# Substitutions in an antibody Fv against a Trebonia NifU family protein

The target is a NifU family protein from Trebonia, possibly one domain of it: MQDIASMLAADGYNLAVEELGHRVALTVSPGPEACEDCLVPKDVFRGIAAHQLGIEGDLIDITYPADLPGYQGSTH

The starting Fv, with VH and VL each numbered sequentially: VH: EVKLVESGGGLVKPGGSLKLSCAASGFDFSLFFMSWVRQTPEKRLEWVATIFLDNDLQYSLDSVKGRFTFFRDNARNTLYLQMSSLRSEDTAMYFCSRNGFGSELEYWGQGTLVTVSS VL: DVLMTQTPLSLPVGLGDQASISCRSSQSLLESSGFNYLEWYLQKPGQSPKLLIYKASRRYSGVPDRFSGSGSGTDFTLKISRVEAEDLGVYYCFQSLTYPLTFGGGTKLEIK

A model of the two together, with the target as the first chain:
Amino acid sequence: MQDIASMLAADGYNLAVEELGHRVALTVSPGPEACEDCLVPKDVFRGIAAHQLGIEGDLIDITYPADLPGYQGSTH
Amino acid sequence: EVKLVESGGGLVKPGGSLKLSCAASGFDFSLFFMSWVRQTPEKRLEWVATIFLDNDLQYSLDSVKGRFTFFRDNARNTLYLQMSSLRSEDTAMYFCSRNGFGSELEYWGQGTLVTVSS
Amino acid sequence: DVLMTQTPLSLPVGLGDQASISCRSSQSLLESSGFNYLEWYLQKPGQSPKLLIYKASRRYSGVPDRFSGSGSGTDFTLKISRVEAEDLGVYYCFQSLTYPLTFGGGTKLEIK
């Protein structure tokens, strides 16, 4: 997960990882310089995360910035 | 400045092999997905493969599976395409591209020509 | 696989005219996060393709504002409000949502 977190940080995003029993919740949140429209589709991100975590993709929940309350767009 | 330079194209007979290279500079290669795209003589564009952050996660066209091997060397900032069992329909200009994190094909090289002909 | 259909295949225009190019996908490109994963590329003669529009409607850096993209779901349009000679070439739409990723067949913009 650290390689994914480093990639997201390069585009101005923070990654939070929460283990909930057998499930994993991944939250992508924007930093001050995040490009709001620079994220891959959730299903692509899930595939990458499943590969790196070694678990089934259906055990992974993904939250993107547009899902978060109060999200503002990129200052791009 | 982002720069991508493809090489290794040439004329080859059906059933033959070629290895294409894409030398990358001007960015941290290890942080970006990379793709191969080809353009046929009829000017149709066809996505061929995307290699994510390591060589174990990639997608590719079904028609090239088992014949093409895609490899990135992060230490050398180079993307590779090893082609084997080449067919006439593989004739194309082959481009490498750096993906933006949003899946778009943001930067393209100038291409290298592969001609498969008897 | 997602089929991308562009119309017209060839679009002759006069300089200064407006141009409109259509792209239809066989599946919705609207993802649950609210983005349409649809791009437009221009390939000028003798050059590599260049990104014009991403996420259906966002102009890439350095692209003149006479280019605009619109649409959602399965129907997308690229408009050029005043065609200049440098705009001539082949335009491709591209879906970046579902693997295998796929291009439209291209629209050649040419002088009438």

All structures and binding effects described here come from computation, and none has been measured.

## VL Y37R and R58K

Together, VL Y37R and R58K are predicted to destabilize the complex relative to the starting design, our initial reference. In that design, VL Tyr37 lies against target Val40 and Pro41 and hydrogen-bonds to the backbone of Leu39 and Val40, while VL Arg58 forms a salt bridge with target Asp37.

The mutant cannot be placed reliably on the target. Lysine keeps the positive charge, whereas arginine is a poor mimic of a rigid tyrosine ring, but either substitution could be responsible. Neither is kept.

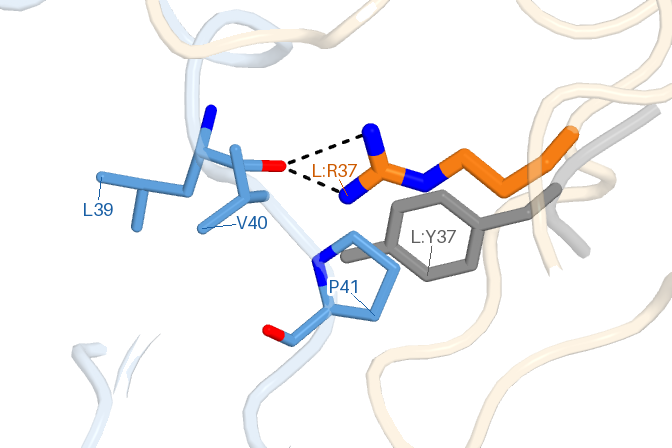
VL Y37R beside target Leu39, Val40 and Pro41, with the old side chain in gray, the new one in orange and target residues in blue. Here and below, any dashes link polar atoms that lie close in one sampled model; some don't hold up in repeat predictions, and the text doesn't count them.

## VH L53P and L57W

The pairing of VH L53P with L57W is predicted to be deleterious, so the reference stands. These CDR-H2 leucines both rest on target helices: VH Leu53 on Asp3 and Met7, and VH Leu57 on Ile48 and His51.

Proline shortens the side chain and constrains the backbone, and tryptophan needs much more room than leucine. With no trustworthy model of the bound mutant, their effects cannot be separated.

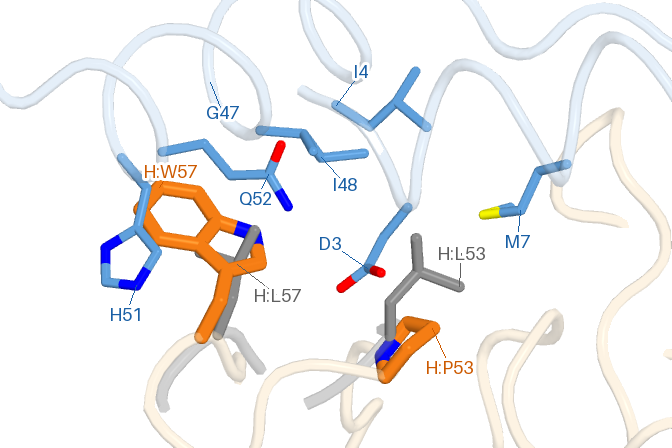
VH L53P and L57W near target Asp3, Met7, Ile48 and His51.

## VH G102A

On its own, VH G102A is predicted to be neutral. VH Gly102, in CDR-H3, makes a backbone-to-backbone hydrogen bond with target Cys38, and alanine replaces it with packing against the same residue. Elsewhere, VH Asp54 gains a hydrogen bond to target His51, and VL Tyr54 loses contact with target Asp37.

The gains and losses appear to cancel, suggesting room for a methyl group here. The reference is unchanged.

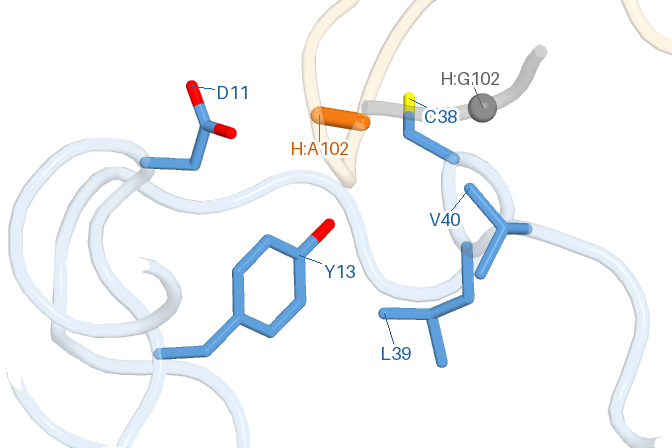
VH G102A next to target Cys38, Leu39 and Val40.

## VH F33M and L53I

Combining VH F33M and L53I is predicted to destabilize the complex. In the reference, VH Phe33 of CDR-H1 bridges target Met7 and Ile48, which lie on different helices, and VH Leu53 also touches Met7.

Both substitutions preserve hydrophobicity, yet the mutant's position on the target is uncertain. Shape may be the issue, since methionine lacks a flat ring and isoleucine branches closer to the backbone than leucine. Both are dropped.

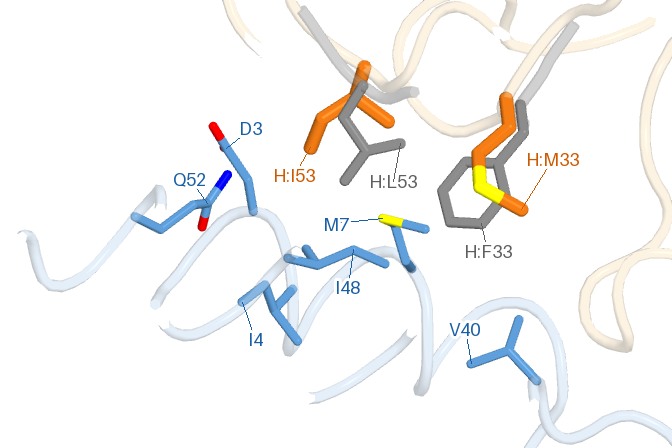
VH F33M and L53I among target Asp3, Ile4, Met7 and Ile48.

## VH G102A and VL E31D

VH G102A together with VL E31D is predicted to stabilize the complex, and this mutant becomes the reference. VH Ala102 again packs against target Cys38, and VL Tyr54 again loses target Asp37. In CDR-L1, VL Glu31 touched target Pro41 and Lys42 and hydrogen-bonded to the Lys42 backbone. The shorter Asp31 keeps only the hydrogen bond.

Because G102A alone made no difference, the gain probably comes from E31D or from the combination. The contacts do not explain it, though a less flexible side chain might pay less entropy for the same bond.

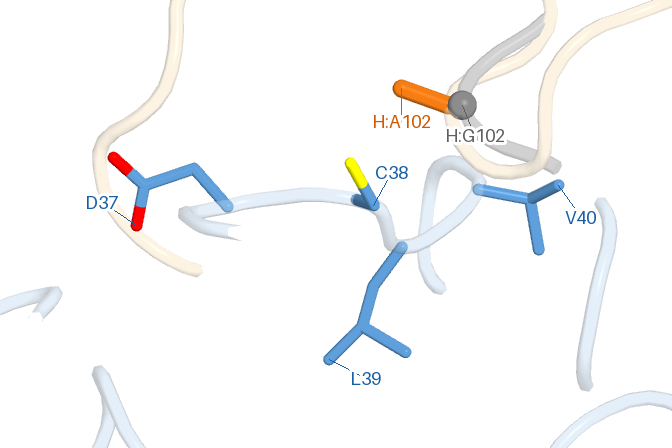
VH G102A alongside the target loop from Asp37 to Val40.

## VH L31I and A102P

A large destabilization is predicted when VH L31I accompanies A102P. The reference has VH Leu31 against target Ser6 and VH Ala102 against target Cys38, but the mutant yields no dependable binding geometry.

Proline could distort CDR-H3 right beside VH Phe101, whose backbone hydrogen-bonds to that of target Val40. A contribution from Ile31 cannot be excluded, and neither substitution is retained.

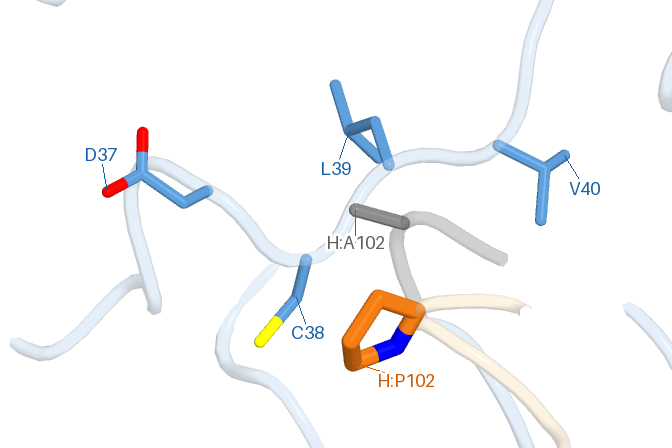
VH A102P with target Asp37, Cys38, Leu39 and Val40.

## VL D31I

VL D31I is predicted to be strongly deleterious, and aspartate stays. The carboxylate of VL Asp31 can accept a hydrogen bond from the target Lys42 backbone, which an isoleucine side chain cannot do.

How the mutant would bind is unresolved. A reasonable inference is that this spot near the start of a target helix suits an acidic side chain better than a branched hydrocarbon.

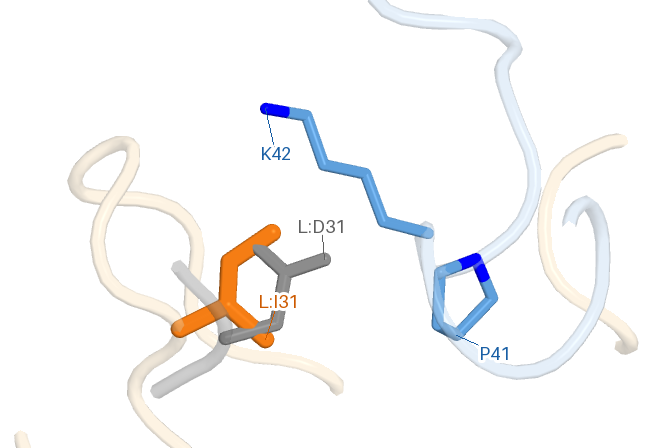
VL D31I, laid onto the reference pose, near target Pro41 and Lys42.

## VH F101W and A102Y

Introducing VH F101W and A102Y is predicted to destabilize the complex. In the reference, VH Phe101 nestles among target Met7, Ala10, Asp11 and Cys38, with VH Ala102 also against Cys38.

Enlarging both neighbors may overfill the space between the target's N-terminal helix and its Cys38 loop, although no convincing bound structure emerges to show this. The reference keeps Phe101 and Ala102.

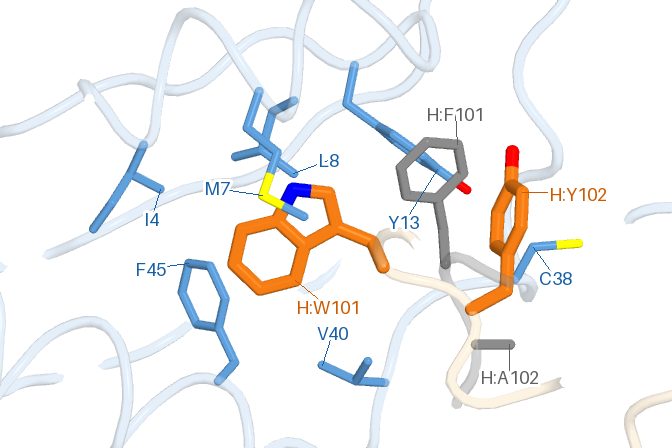
VH F101W and A102Y near target Met7, Leu8, Cys38 and Val40.

## VH F33W

The single substitution VH F33W is predicted to destabilize the complex severely and is discarded. VH Phe33 fits against target Met7 and Ile48, whereas the tryptophan mutant has no well-defined pose.

Tryptophan is still aromatic, so its larger ring system or polar NH is the likely difficulty. Along with the earlier methionine mutant, this suggests a site closely matched to phenylalanine.

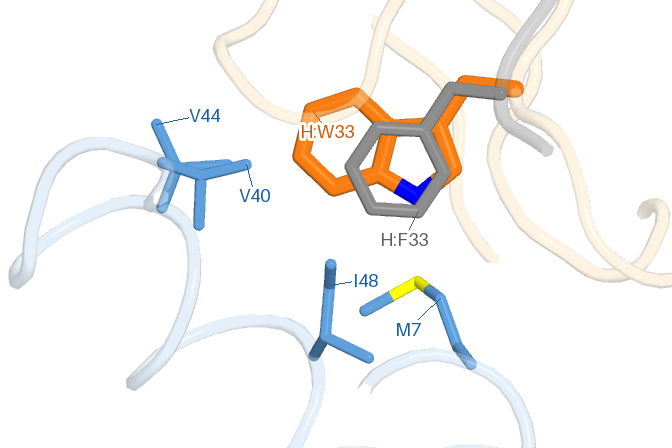
VH F33W surrounded by target Met7, Val40, Val44 and Ile48.

## VH L57N and F101L

VH L57N with F101L is predicted to be deleterious. Asparagine puts a polar amide where VH Leu57 covers target Ile48 and His51. Leucine offers less surface than VH Phe101 to the patch around target Met7 and Ala10.

Either could weaken nonpolar packing, but the modelled complex is too uncertain to say which matters. The reference remains as it was.

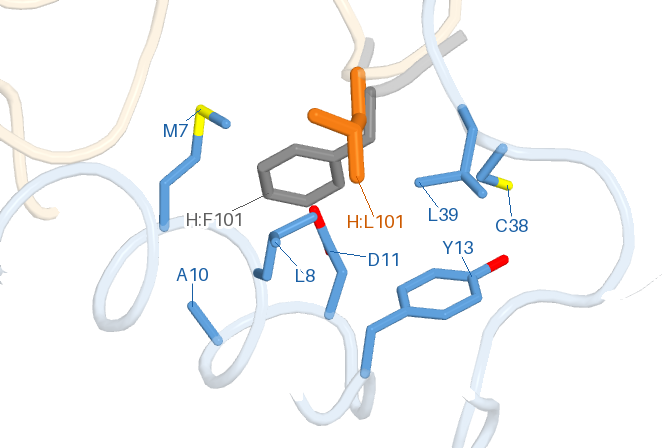
VH F101L facing target Met7, Ala10, Asp11 and Cys38.

## VH F52I and VL D31Y

For VH F52I plus VL D31Y, the prediction is a strongly destabilized complex. VH Phe52 normally lies across Val44 and Ile48, a turn apart on a target helix, and isoleucine may not span them as well. Tyrosine replaces the small carboxylate of VL Asp31 at the target Lys42 backbone with a bulky, uncharged ring.

No reliable pose is available. The result echoes VL D31I, but F52I may share the blame, and both substitutions are set aside.

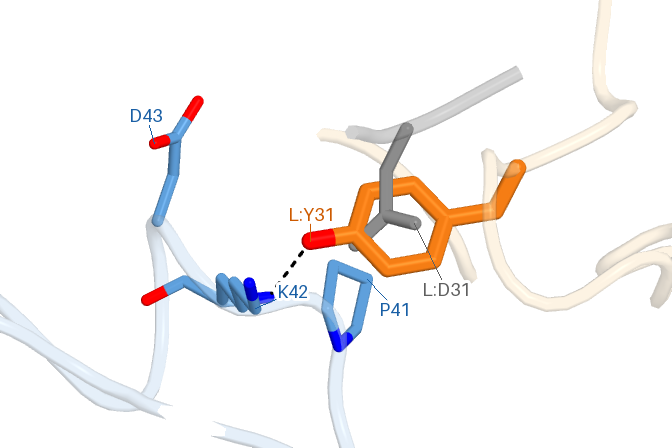
VL D31Y beside target Pro41, Lys42 and Asp43.

## VH L53F

VH L53F is predicted to stabilize the complex substantially, making it the new reference. VH Leu53 reached target Asp3 and Met7. Phenylalanine keeps these contacts and extends to Ile4 and Ile48, so it probably helps by covering a hydrophobic patch shared between helices.

Other contacts shift too. VL Ser33 gains a hydrogen bond to target Asp67, while VL Lys55 loses one to the target Leu39 backbone and VL Arg58 loses a salt bridge to target Glu36. VH Asp54 also comes close to the like charge of target Asp3. The added packing apparently outweighs these costs.

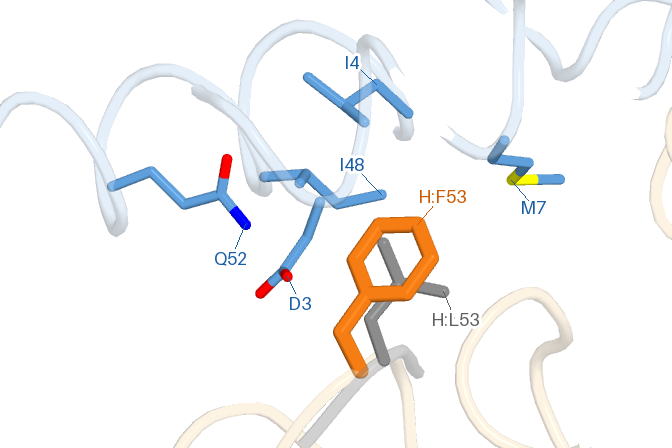
VH L53F with target Asp3, Ile4, Met7 and Ile48.

## VH A102I

VH A102I is predicted to be highly deleterious, so alanine is retained. Isoleucine keeps the contact with target Cys38 and adds Asp11. VH Leu31 picks up target Met7 and Ala10, and VH Phe32 also reaches Ala10. However, VH Phe52 loses target Val44, and VH Phe53 loses target Asp3 and Ile4.

The larger side chain seems to shift the Fv, disturbing CDR-H2 packing while pressing hydrocarbon against a carboxylate. New contacts need not mean a better fit.

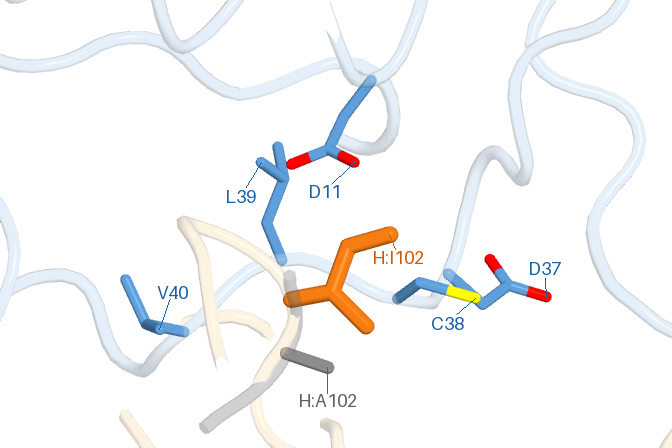
VH A102I near target Asp11, Asp37 and Cys38.

## VH L57F and S103N

Making VH L57F and S103N together is predicted to be beneficial, and both enter the reference. VH Phe57 keeps leucine's contacts with target Ile48 and His51 and adds Gly47, whose lack of a side chain leaves room for a ring. VH Ser103 only grazed target Val40 and Pro41, whereas Asn103 packs against Pro41.

VH Asp54 gains a hydrogen bond to target His51, and VL Tyr99 takes up contact with target Val44 as VH Phe52 loses it. VL Asp31 gives up its bond to the target Lys42 backbone, so that bond seems dispensable here. This mutant alone cannot tell us which substitution supplies the gain.

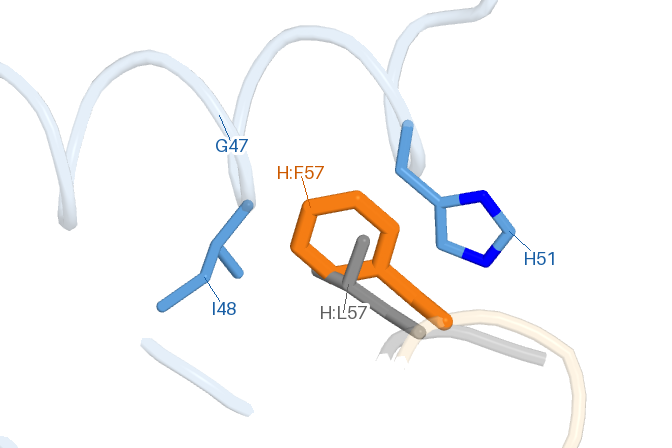
VH L57F against target Gly47, Ile48 and His51.

## VH F57Y

VH F57Y is predicted to leave the stability of the complex essentially unchanged. Tyrosine preserves the packing on target Gly47, Ile48 and His51 and adds a hydrogen bond to the Gly47 backbone.

A hydroxyl must give up bonds to water to make such a contact, which may explain the lack of a net gain. Phenylalanine stays.

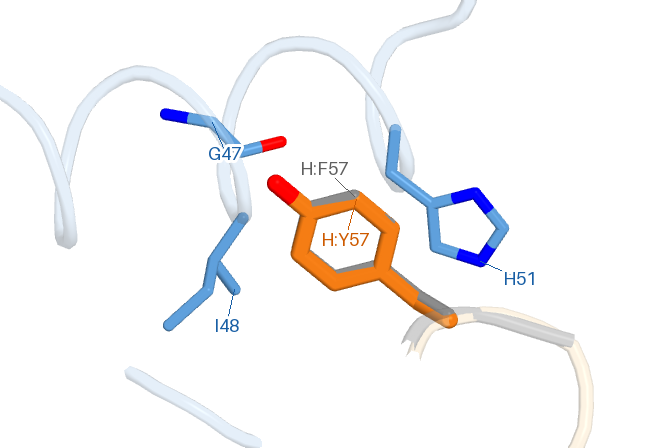
VH F57Y alongside target Gly47, Ile48 and His51.

## VH F53N and VL S33D

The double mutant VH F53N, VL S33D is predicted to destabilize the complex markedly and is not carried forward. Asparagine removes the ring that VH Phe53 lays over target Asp3, Ile4, Met7 and Ile48. Aspartate places a negative charge where VL Ser33 hydrogen-bonds to target Asp67.

Lost packing and charge repulsion are both plausible causes, and the mutant's binding mode is too doubtful to distinguish them.

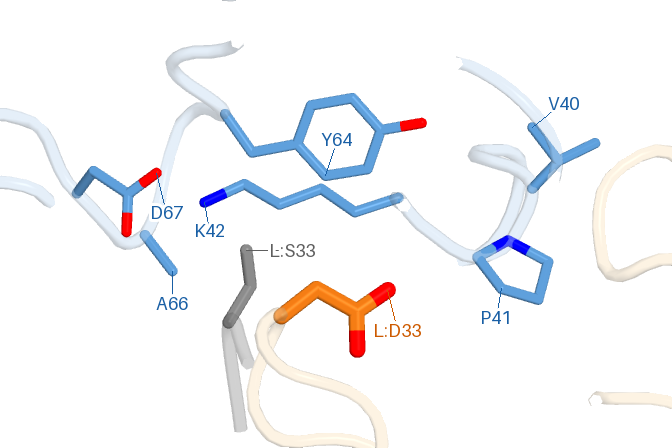
VL S33D near target Tyr64, Ala66 and Asp67.

## VH F57L

The reversion VH F57L is predicted to be neutral, and the reference keeps Phe57. Leucine still touches target Ile48 and His51 but no longer Gly47. VH Phe33 gains target Val40, while the VH Asp54 bond to target His51 and the VL Tyr99 contact with target Val44 disappear.

Since Asn103 is still present, this suggests that S103N supplied most of the predicted benefit when it was introduced with L57F.

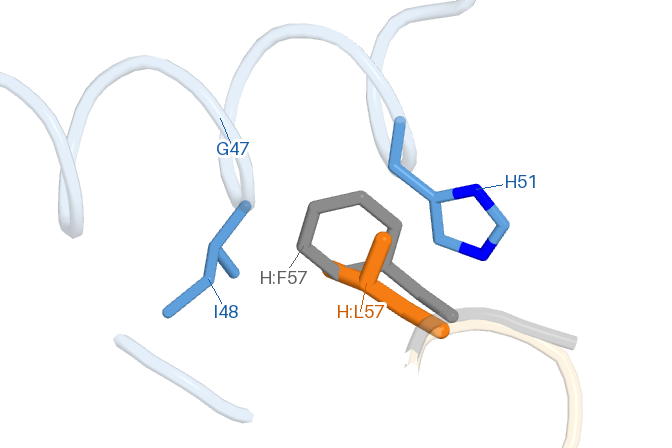
VH F57L next to target Gly47, Ile48 and His51.

## The resulting design

The best design overall carries VH L53F, L57F, G102A and S103N, plus VL E31D. Its interface is modelled with confidence, and its complex is predicted to be much more stable than the starting one.

Its sequence is: VH: EVKLVESGGGLVKPGGSLKLSCAASGFDFSLFFMSWVRQTPEKRLEWVATIFFDNDFQYSLDSVKGRFTFFRDNARNTLYLQMSSLRSEDTAMYFCSRNGFANELEYWGQGTLVTVSS VL: DVLMTQTPLSLPVGLGDQASISCRSSQSLLDSSGFNYLEWYLQKPGQSPKLLIYKASRRYSGVPDRFSGSGSGTDFTLKISRVEAEDLGVYYCFQSLTYPLTFGGGTKLEIK

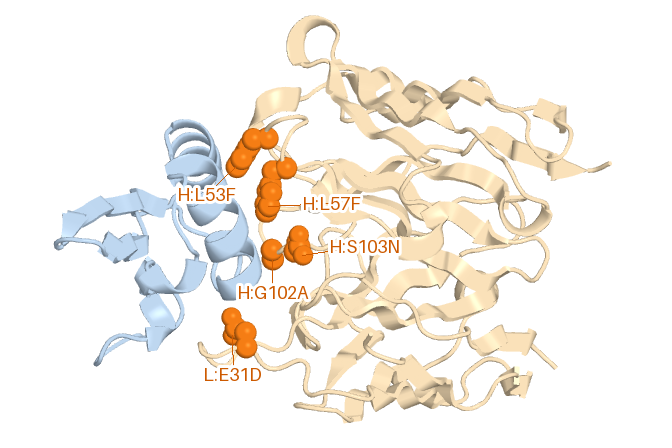
The whole final complex, with the target in pale blue, the Fv in pale orange and side chains that differ from the start as orange spheres.

## What this target wants from a binder

The predictions favor well-fitted hydrophobic rings over the target's helices, centered on Met7 and Ile48. Phenylalanine at VH 53 gives the clearest gain, and phenylalanine at VH 33 appears hard to replace. VH Phe52 and Phe101 are also worth keeping, though they were only changed in double mutants. VH 57 is more forgiving, accepting leucine, phenylalanine or tyrosine.

Along the target loop from Glu36 to Pro41, the models favor glycine or alanine at VH 102, asparagine at VH 103, and backbone hydrogen bonds from VH Phe101 and VL Tyr37. VL Lys55 and Arg58 complement the loop's acidic end. Aspartate is preferred at VL 31 near target Lys42, even though its hydrogen bond does not persist.

The predictions argue most directly against tryptophan at VH 33 and isoleucine at VH 102 or VL 31. Double mutants add more tentative warnings against proline at VH 53 or 102, polar replacements for the hydrophobic CDR-H2 residues, and a negative charge at VL 33 facing target Asp67.